Designing a minibinder against an actinobacterial N-acetyltransferase

What stands out on this target's surface? A tryptophan, carried on a helix and flanked by a histidine, an alanine and residues from a neighboring strand, offers a broad aromatic face for a binder to cover. The target is an N-acetyltransferase from Actinomycetota, and the sequence shown may be one domain of it.

Target sequence: MSDQAFVPDDFTVPSHLATPRFRLEPLGPQHNAADHAAWTGSIEHIRATPGFRDRKWPPADGMTLEANLADLERHADDFGRRRGFTYTVLDPATGDVIGCVYIYPSRRTDHDAAVSSWVRADRAELDVPVYEAVTAWLSTHWPFGSITYHPR

The binder is a 69-residue helical minibinder.

Starting binder sequence: MDRRRNNRRKQRILHALVERLKRRYGDRFTFEIIVKVVKIFDREWKEGKYPGPNALEEYVAFFVRLLNQ

Computed backbone of the complex, before any changes:
């Protein structure tokens, strides 16, 4: 039996967030090649991003497309089960993958959600804009009272 | 202390503030403006700008003045 739902049963999880400079949509298996290319090309940059410095991912040597697909399938399964919500960040003009946003239950009892995000190295100027947009989005369109999200 | 209760109060006020501003400005109250409102609100909340029972109305008045420039 489930101990506690991450979001209320009547909450409609957003299908996207659109801004002039980037669009978020649920991360799924269809993004595998582009997602893999984006983060494997930016490993040291992502490892230096707030929230990723003490994490195992991204591994310094990368991973196979098959291993990346397994991760994306896990995130998509979590999304469908309302256990965690991962969104890819896309360029609205080209559809290129810019980064990713992860929204999962906080381990802290005084916070509802833990959030992390990264952007590819050659789009580093979008890191603060993504952080600010996601913060506002979670504060106004989601049922969370408090979140953990490493400040920019 | 009541940090969890204060966080829930902050969220209720922010949600009500955003709804009030959406109603007032209609389509002009874009998501880009919401980002700016939340950023300013978070800063002013941390500084204790309107600590009393009329906080929502005071924030509404504050942002109406800011947005009408």

How does the starting design sit on the target? The tryptophan is target Trp137, and binder Phe31, on helix 2, packs against it along with target Leu17, Thr19, Ala133 and His141. Further along helix 2, binder Val35 lies against target Glu132, Ala133 and Ala136, binder Ile34 meets target Thr140, and binder Lys39 forms a salt bridge with target Glu132. Binder helix 1 covers the target's loops: Arg4 hydrogen-bonds to the backbone of target Thr109, Arg8 pairs with target Asp112, Gln11 hydrogen-bonds to the backbone of target Phe144 and Gly145, and His15 does the same at target Ser139. No experiment stands behind any of this; every structure and every binding effect described here is a computed prediction.

The starting design is the first incumbent. Each mutant below is compared with the incumbent of its moment and replaces it only by scoring above it.

1. What happens when helix 2 of the binder carries a slightly larger nonpolar side chain at position 35, the substitution V35L?
Result: The mutant scores far below the incumbent, which stays. Val35 packs on target Glu132, Ala133 and Ala136; with Leu35 the model finds no placement it trusts. The extra bulk may not fit against this part of the target helix.

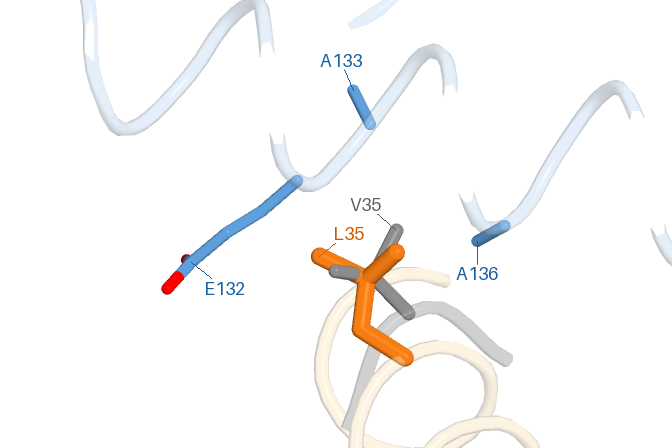
Close-up of V35L, with the old side chain gray, the new one orange, and target Glu132, Ala133 and Ala136 blue. Here and below, any dashes link polar atoms that lie close in one sampled model; a bond that most other predictions lack is treated as absent in the text.

2. If size is held nearly constant at the same position but a hydroxyl is introduced, as in V35T, how does the binder fare?
Result: Far below the incumbent again, so the starting design is kept. Val35's contacts with target Glu132, Ala133 and Ala136 are not reliably reproduced by Thr35, whose placement is uncertain. Threonine is close to valine in size, so its added polarity is the likelier problem beside the two target alanines.

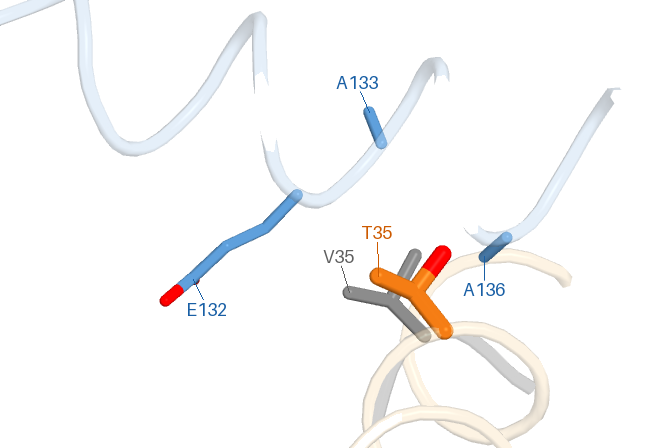
Close-up of V35T laid onto the earlier design's pose, with target Glu132, Ala133 and Ala136.

3. Can helix 1 take two smaller side chains facing the target at once, Q11N and L14T?
Result: This double mutant scores far below the incumbent and is set aside. Gln11 had hydrogen-bonded to the backbone of target Phe144 and Gly145, while Leu14 packed on target Ser139 and Thr140; neither replacement has a dependable pose. Shorter reach at 11 and lost nonpolar surface at 14 could both matter, but the pair cannot say which does.

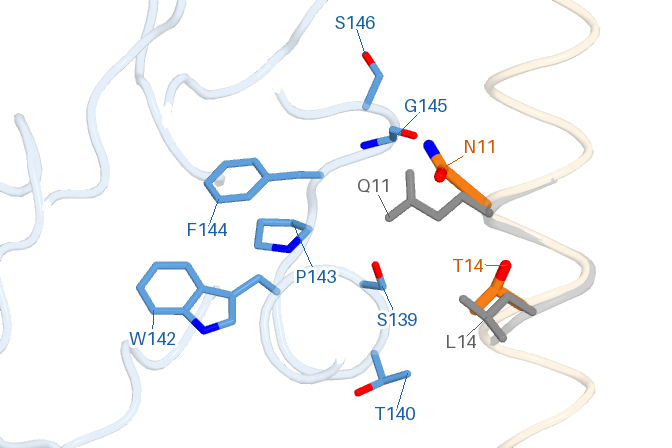
Close-up of Q11N and L14T laid onto the earlier design's pose, with target Ser139, Thr140, Trp142, Pro143, Phe144, Gly145 and Ser146.

4. What if helix 1 gains positive charge at two places, through H15K and E19R?
Result: The mutant scores above the incumbent and takes its place. His15 had hydrogen-bonded to the backbone of target Ser139 and packed on target Thr140; Lys15 instead hydrogen-bonds to the backbone of target Trp142 and Phe144. Lysine's longer side chain may help it reach them. Position 19 has no steady target contact before or after, and binder Val18 now packs on target Thr140. The two substitutions arrive together, so neither can claim the gain alone.

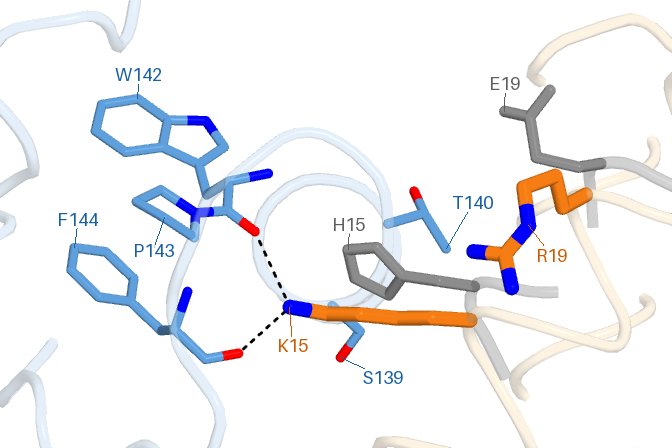
Close-up of H15K and E19R, with target Ser139, Thr140, Trp142, Pro143 and Phe144.

5. Near the start of helix 1, what follows from reversing the charge with R4E?
Result: The mutant falls far below the incumbent, which carries on. Arg4 packs on target Asp110, whereas Glu4 forms a salt bridge with target Arg108 and the whole binder shifts. One new charge pair evidently does not make up for the change; a negative side chain is probably unwelcome so close to target Asp110.

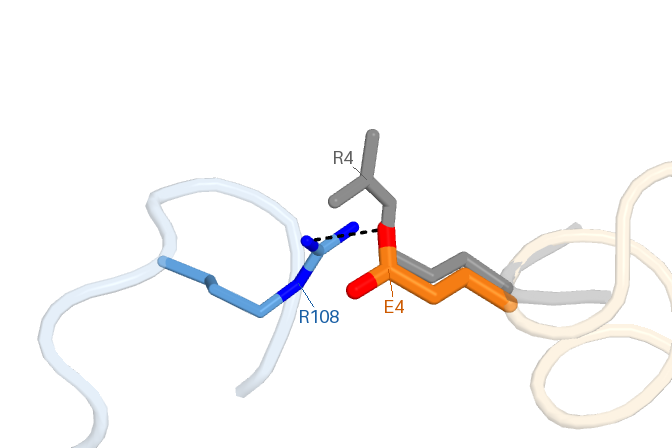
Close-up of R4E, the old binder laid onto the new pose, with target Arg108.

6. Does the interface accept more polarity on both helices, with L14S on helix 1 and F31Y on helix 2?
Result: It scores far below the incumbent, and the incumbent is retained. Leu14 has only a marginal contact with target Ser139, while Phe31 covers target Leu17, Thr19, Ala133, Trp137 and His141. Neither Ser14 nor Tyr31 is placed with confidence. Both substitutions add a hydroxyl, and this mutant alone cannot separate their effects.

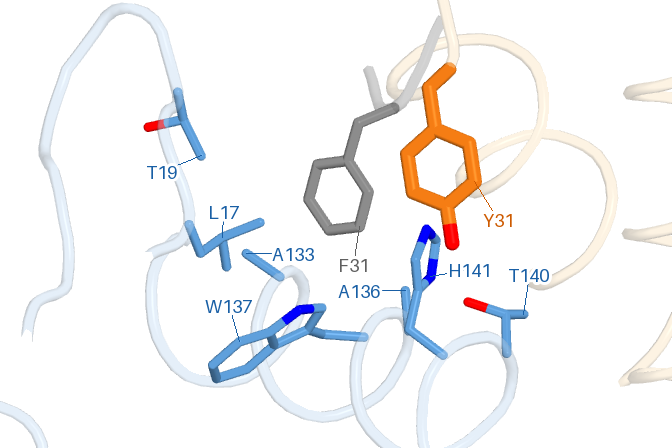
Close-up of F31Y laid onto the earlier design's pose, with target Leu17, Thr19, Ala133, Ala136, Trp137, Thr140 and His141.

7. How much depends on the aromatic ring at position 31 of helix 2, if F31S removes it?
Result: A great deal, by this prediction: the mutant scores far below the incumbent and is not carried forward. Phe31 packs on target Leu17, Thr19, Ala133, Trp137 and His141, and Ser31 leaves the model without a credible pose. A small polar side chain likely cannot fill the space that the ring occupied.

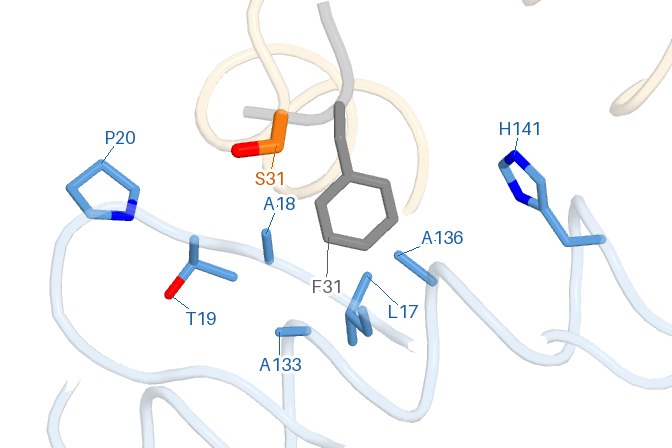
Close-up of F31S, with target Leu17, Ala18, Thr19, Pro20, Ala133, Ala136 and His141.

8. Could a little more nonpolar bulk on helix 1 and a reversed charge on helix 2 work together, as V18I with E32K?
Result: The combination scores far below the incumbent, leaving it in place. Val18 packs on target Thr140 and Glu32 on target Pro20, but the mutant's binding pose is not predicted reliably. Either the added size at 18 or the switched charge at 32 may be at fault; they were changed together, so the cause stays open.

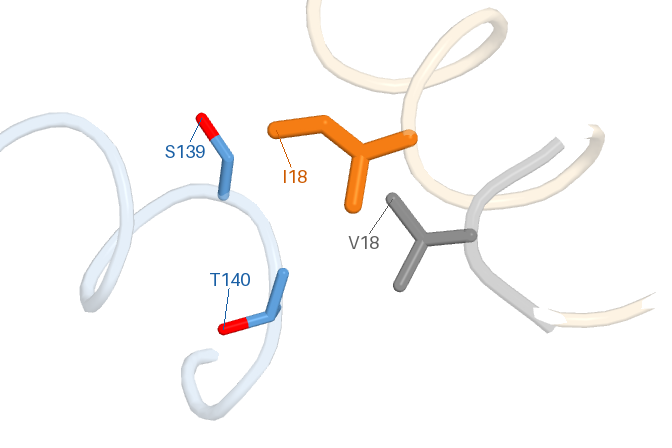
Close-up of V18I, with target Ser139 and Thr140.

9. Tried without any partner, how does F31Y fare on helix 2?
Result: Far below the incumbent, which remains the design to beat. The ring of Phe31 rests on target Leu17, Thr19, Ala133, Trp137 and His141, yet with Tyr31 there is no trustworthy pose. Tyrosine keeps the aromatic ring, so the added hydroxyl, with its polarity and size, is the probable source of trouble.

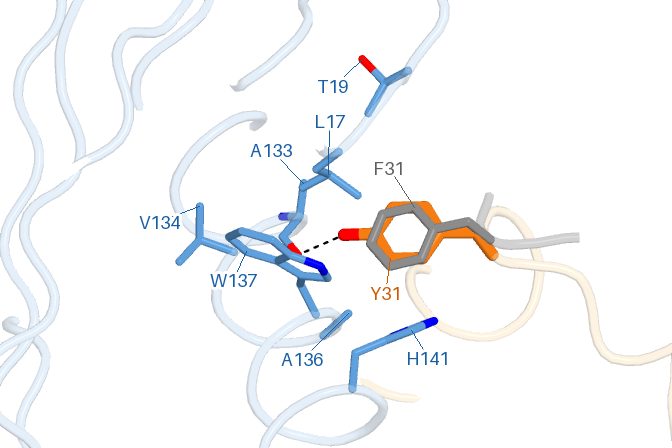
Close-up of F31Y, with target Leu17, Thr19, Ala133, Val134, Ala136, Trp137 and His141.

10. In the middle of helix 1, what does trimming a polar side chain down to a methyl group do, in Q11A?
Result: This mutant scores far above the incumbent and becomes the new one. Gln11 packs on target Gly145, and Ala11 still does. Binder Arg4 no longer packs on target Asp110, nor Val18 on target Thr140, so the contact changes do not explain the gain. One possible reason is that alanine is compact and brings no polar group that needs a partner.

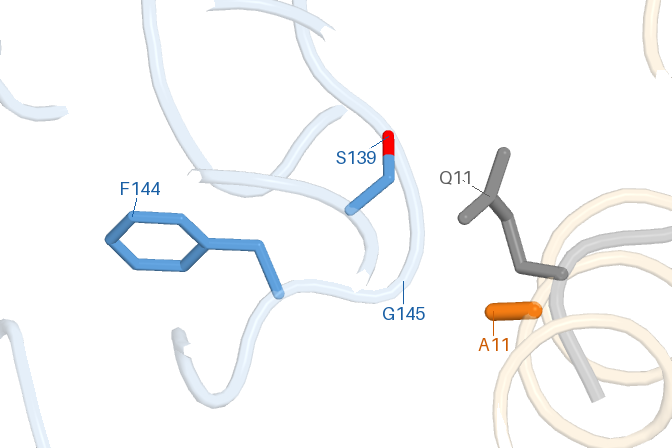
Close-up of Q11A, with target Ser139, Phe144 and Gly145.

11. What if the charge is reversed in a binder loop away from the target, with K49E?
Result: The mutant scores far below the incumbent, so the Ala11 design stays. Lys49 has no steady contact with the target, and the complex with Glu49 is not confidently placed. Contacts offer no explanation here; the swap from positive to negative may disturb the binder itself, though that is only a guess.

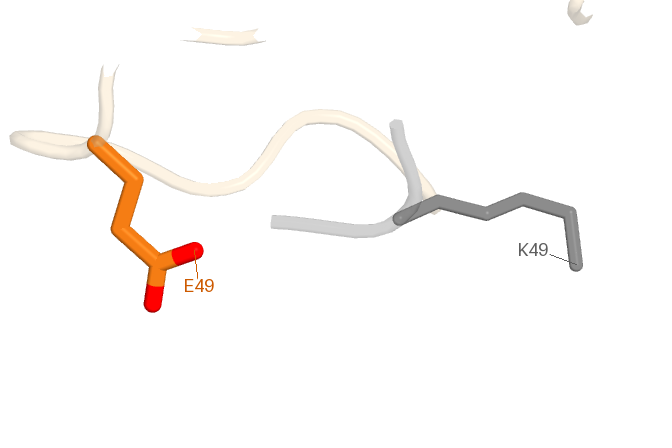
Close-up of K49E laid onto the earlier design's pose, with no target residue near enough to be drawn.

12. With Ala11 and Lys15 now in the incumbent, does F31Y on helix 2 behave differently?
Result: It still scores far below, and the incumbent holds. Phe31 packs on target Leu17, Thr19, Ala133, Trp137 and His141; Tyr31 ends up against target Glu132, Ala133 and Ala136 as the binder shifts. Binder Asn7 gains a hydrogen bond to target Asp112, but binder Arg3 loses its salt bridge with target Asp110 and Arg4 its hydrogen bond to the backbone of target Thr109. The extra hydroxyl seems a poor match for the pocket around target Trp137.

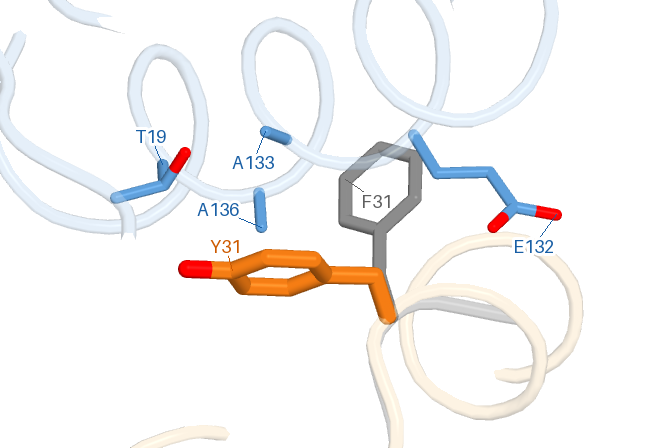
Close-up of F31Y, the old binder laid onto the new pose, with target Thr19, Glu132, Ala133 and Ala136.

13. Toward the end of helix 2, what happens when a large nonpolar side chain is removed by I40G?
Result: The mutant lands far below the incumbent, which is kept. Ile40 has no steady contact with the target, so no lost contact accounts for the drop, and the mutant has no dependable pose. Glycine removes a sizable nonpolar side chain, which may have been supporting the binder's own fold.

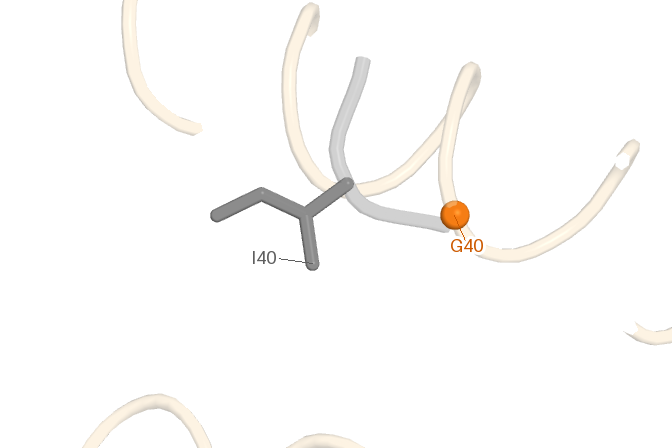
Close-up of I40G, with no target residue near enough to be drawn.

14. And if the same kind of removal is made where helix 2 does touch the target, with I34G?
Result: Again the score is far below, and the incumbent is unchanged. Ile34 packs on target Thr140; Gly34 has no side chain to offer there, and the model cannot settle the complex. Loss of nonpolar surface is a reasonable explanation, although only glycine replaces isoleucine here.

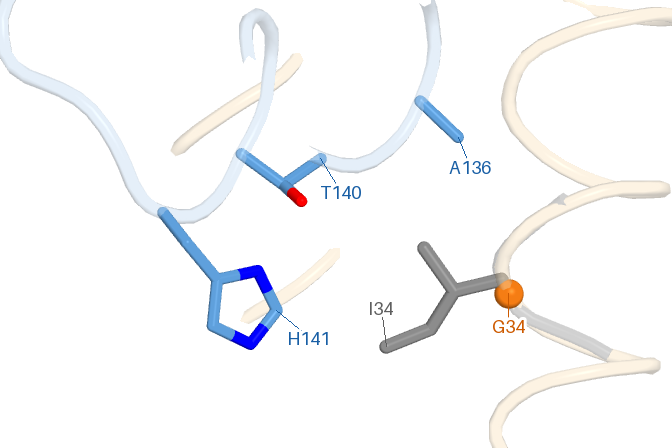
Close-up of I34G laid onto the earlier design's pose, with target Ala136, Thr140 and His141.

15. Does helix 1 need a long charged side chain at position 15, or will a short polar one serve, as in K15S?
Result: Serine does not serve: the mutant scores far below the incumbent, which continues. Lys15 hydrogen-bonds to the backbone of target Phe144, and Ser15 yields no confident placement. Serine can also hydrogen-bond, but it is much shorter and uncharged, so it probably cannot take over lysine's role.

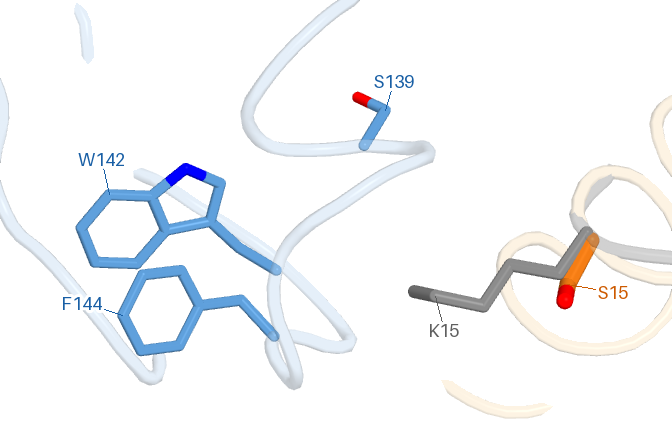
Close-up of K15S laid onto the earlier design's pose, with target Ser139, Trp142 and Phe144.

16. What if glutamine returns to helix 1 while one positive residue replaces another on helix 2, by A11Q and R43K?
Result: The mutant scores below the incumbent, by a plain rather than a large margin, and is dropped. Ala11 packs on target Gly145; Gln11 reaches both Gly145 and Phe144 of the target. Binder Arg8 gains a salt bridge with target Asp112, but Lys15 loses its hydrogen bond to the backbone of target Phe144. The larger Gln11 may crowd Lys15. Position 43 touches nothing on the target, yet its share in the result is not isolated.

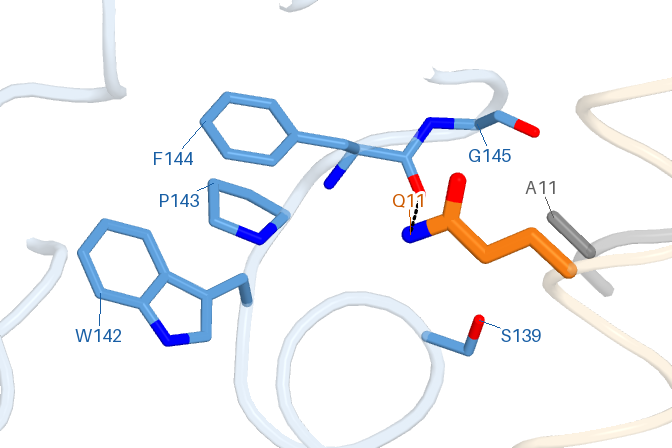
Close-up of A11Q, with target Ser139, Trp142, Pro143, Phe144 and Gly145.

17. How does the binder respond to R8K on helix 1 together with N68E on helix 3?
Result: It scores far below the incumbent, and the incumbent stays. Neither position has a steady target contact before or after. The only listed loss is the packing of binder Val35 on target Ala133, which seems too small to explain so large a drop. The cause remains unclear, as does the share of each substitution.

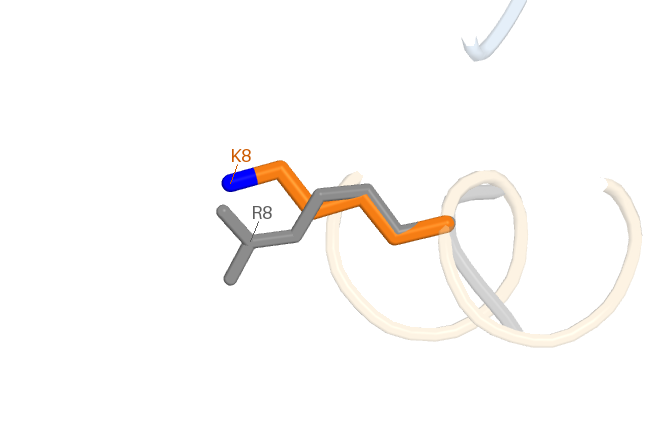
Close-up of R8K, with no target residue near enough to be drawn.

18. Near the end of helix 2, does a positive charge matter where it meets no target residue, as tested by K46A?
Result: Apparently not: the mutant scores level with the incumbent, which is kept. Position 46 is free of steady target contacts with either side chain. Binder Val35 again loses its packing on target Ala133, so that single loss need not be costly.

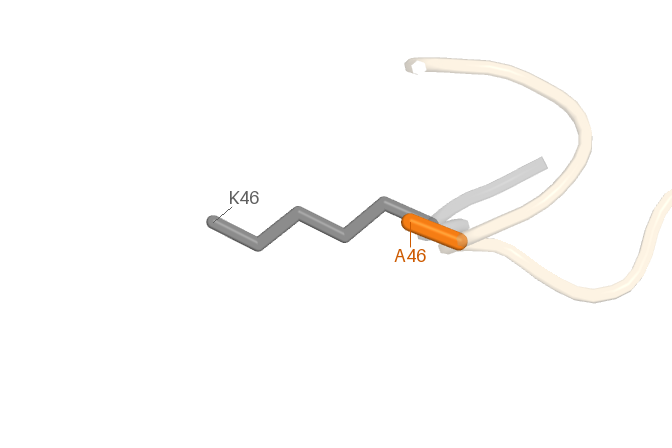
Close-up of K46A, with no target residue near enough to be drawn.

19. What becomes of the complex when both helices change at key contacts, through R4L and F31S?
Result: The mutant scores far below the incumbent, which keeps its place. Arg4's hydrogen bond to the backbone of target Thr109 gives way to Leu4 packing on target Gln4, and Ser31 touches only target Glu132 where Phe31 had covered five residues. The binder shifts, and Arg3 loses its salt bridge with target Asp110. New hydrogen bonds from binder Asn7 to target Asp112 and from binder Lys10 to the backbone of target Gly145 do not compensate. Losing both the charge and the ring is a likely cause, in unknown proportion.

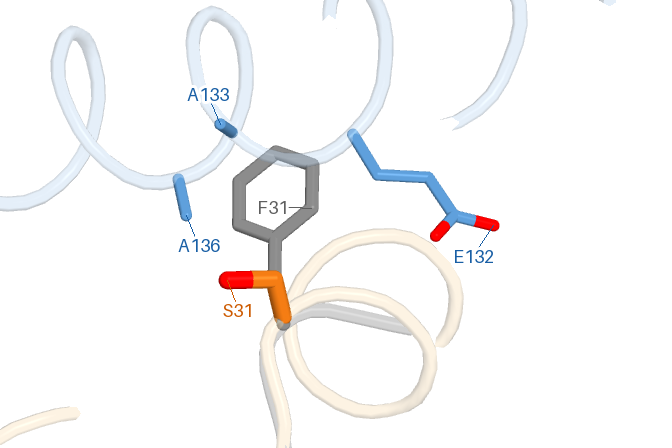
Close-up of F31S, the old binder laid onto the new pose, with target Glu132, Ala133 and Ala136.

Which design stands at the end? The overall best is the one that combines H15K, E19R and Q11A, and it scores far above the starting design.

Final binder sequence: MDRRRNNRRKARILKALVRRLKRRYGDRFTFEIIVKVVKIFDREWKEGKYPGPNALEEYVAFFVRLLNQ

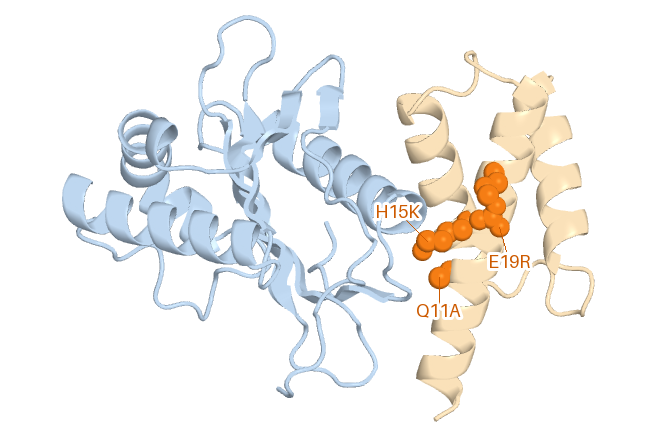
The whole final complex, with the target pale blue, the binder pale orange, and the changed side chains at positions 11, 15 and 19 as orange spheres.

What does this target want from a binder? The predictions favor phenylalanine at binder position 31, set against target Trp137, Leu17, Thr19, Ala133 and His141. Tyrosine and serine each score far below it, even when tried alone, so an added hydroxyl or a missing ring is best avoided there. Position 35 favors valine beside target Ala133 and Ala136: leucine is larger, threonine more polar, and both fare badly. Position 34 appears to need a nonpolar side chain near target Thr140, though glycine is the only alternative tested.

On helix 1, the predictions favor compact alanine at position 11 against target Gly145. Returning to glutamine scores lower, but alongside another change. Lysine suits position 15, near the backbone of target Phe144; serine there fails by itself, while the advantage over histidine comes paired with E19R. Arginine is favored at position 4 near target Thr109 and Asp110, where glutamate alone scores far lower. Leucine at position 14 and glutamate at position 32 were changed only in combinations, so their individual importance stays uncertain. The salt bridge between binder Lys39 and target Glu132 is worth keeping, but it is untested.

Residues away from the target deserve care too. K49E and I40G are predicted to be very costly without any lost contact to blame, while K46A changes little. A position that touches nothing is therefore not automatically free to change.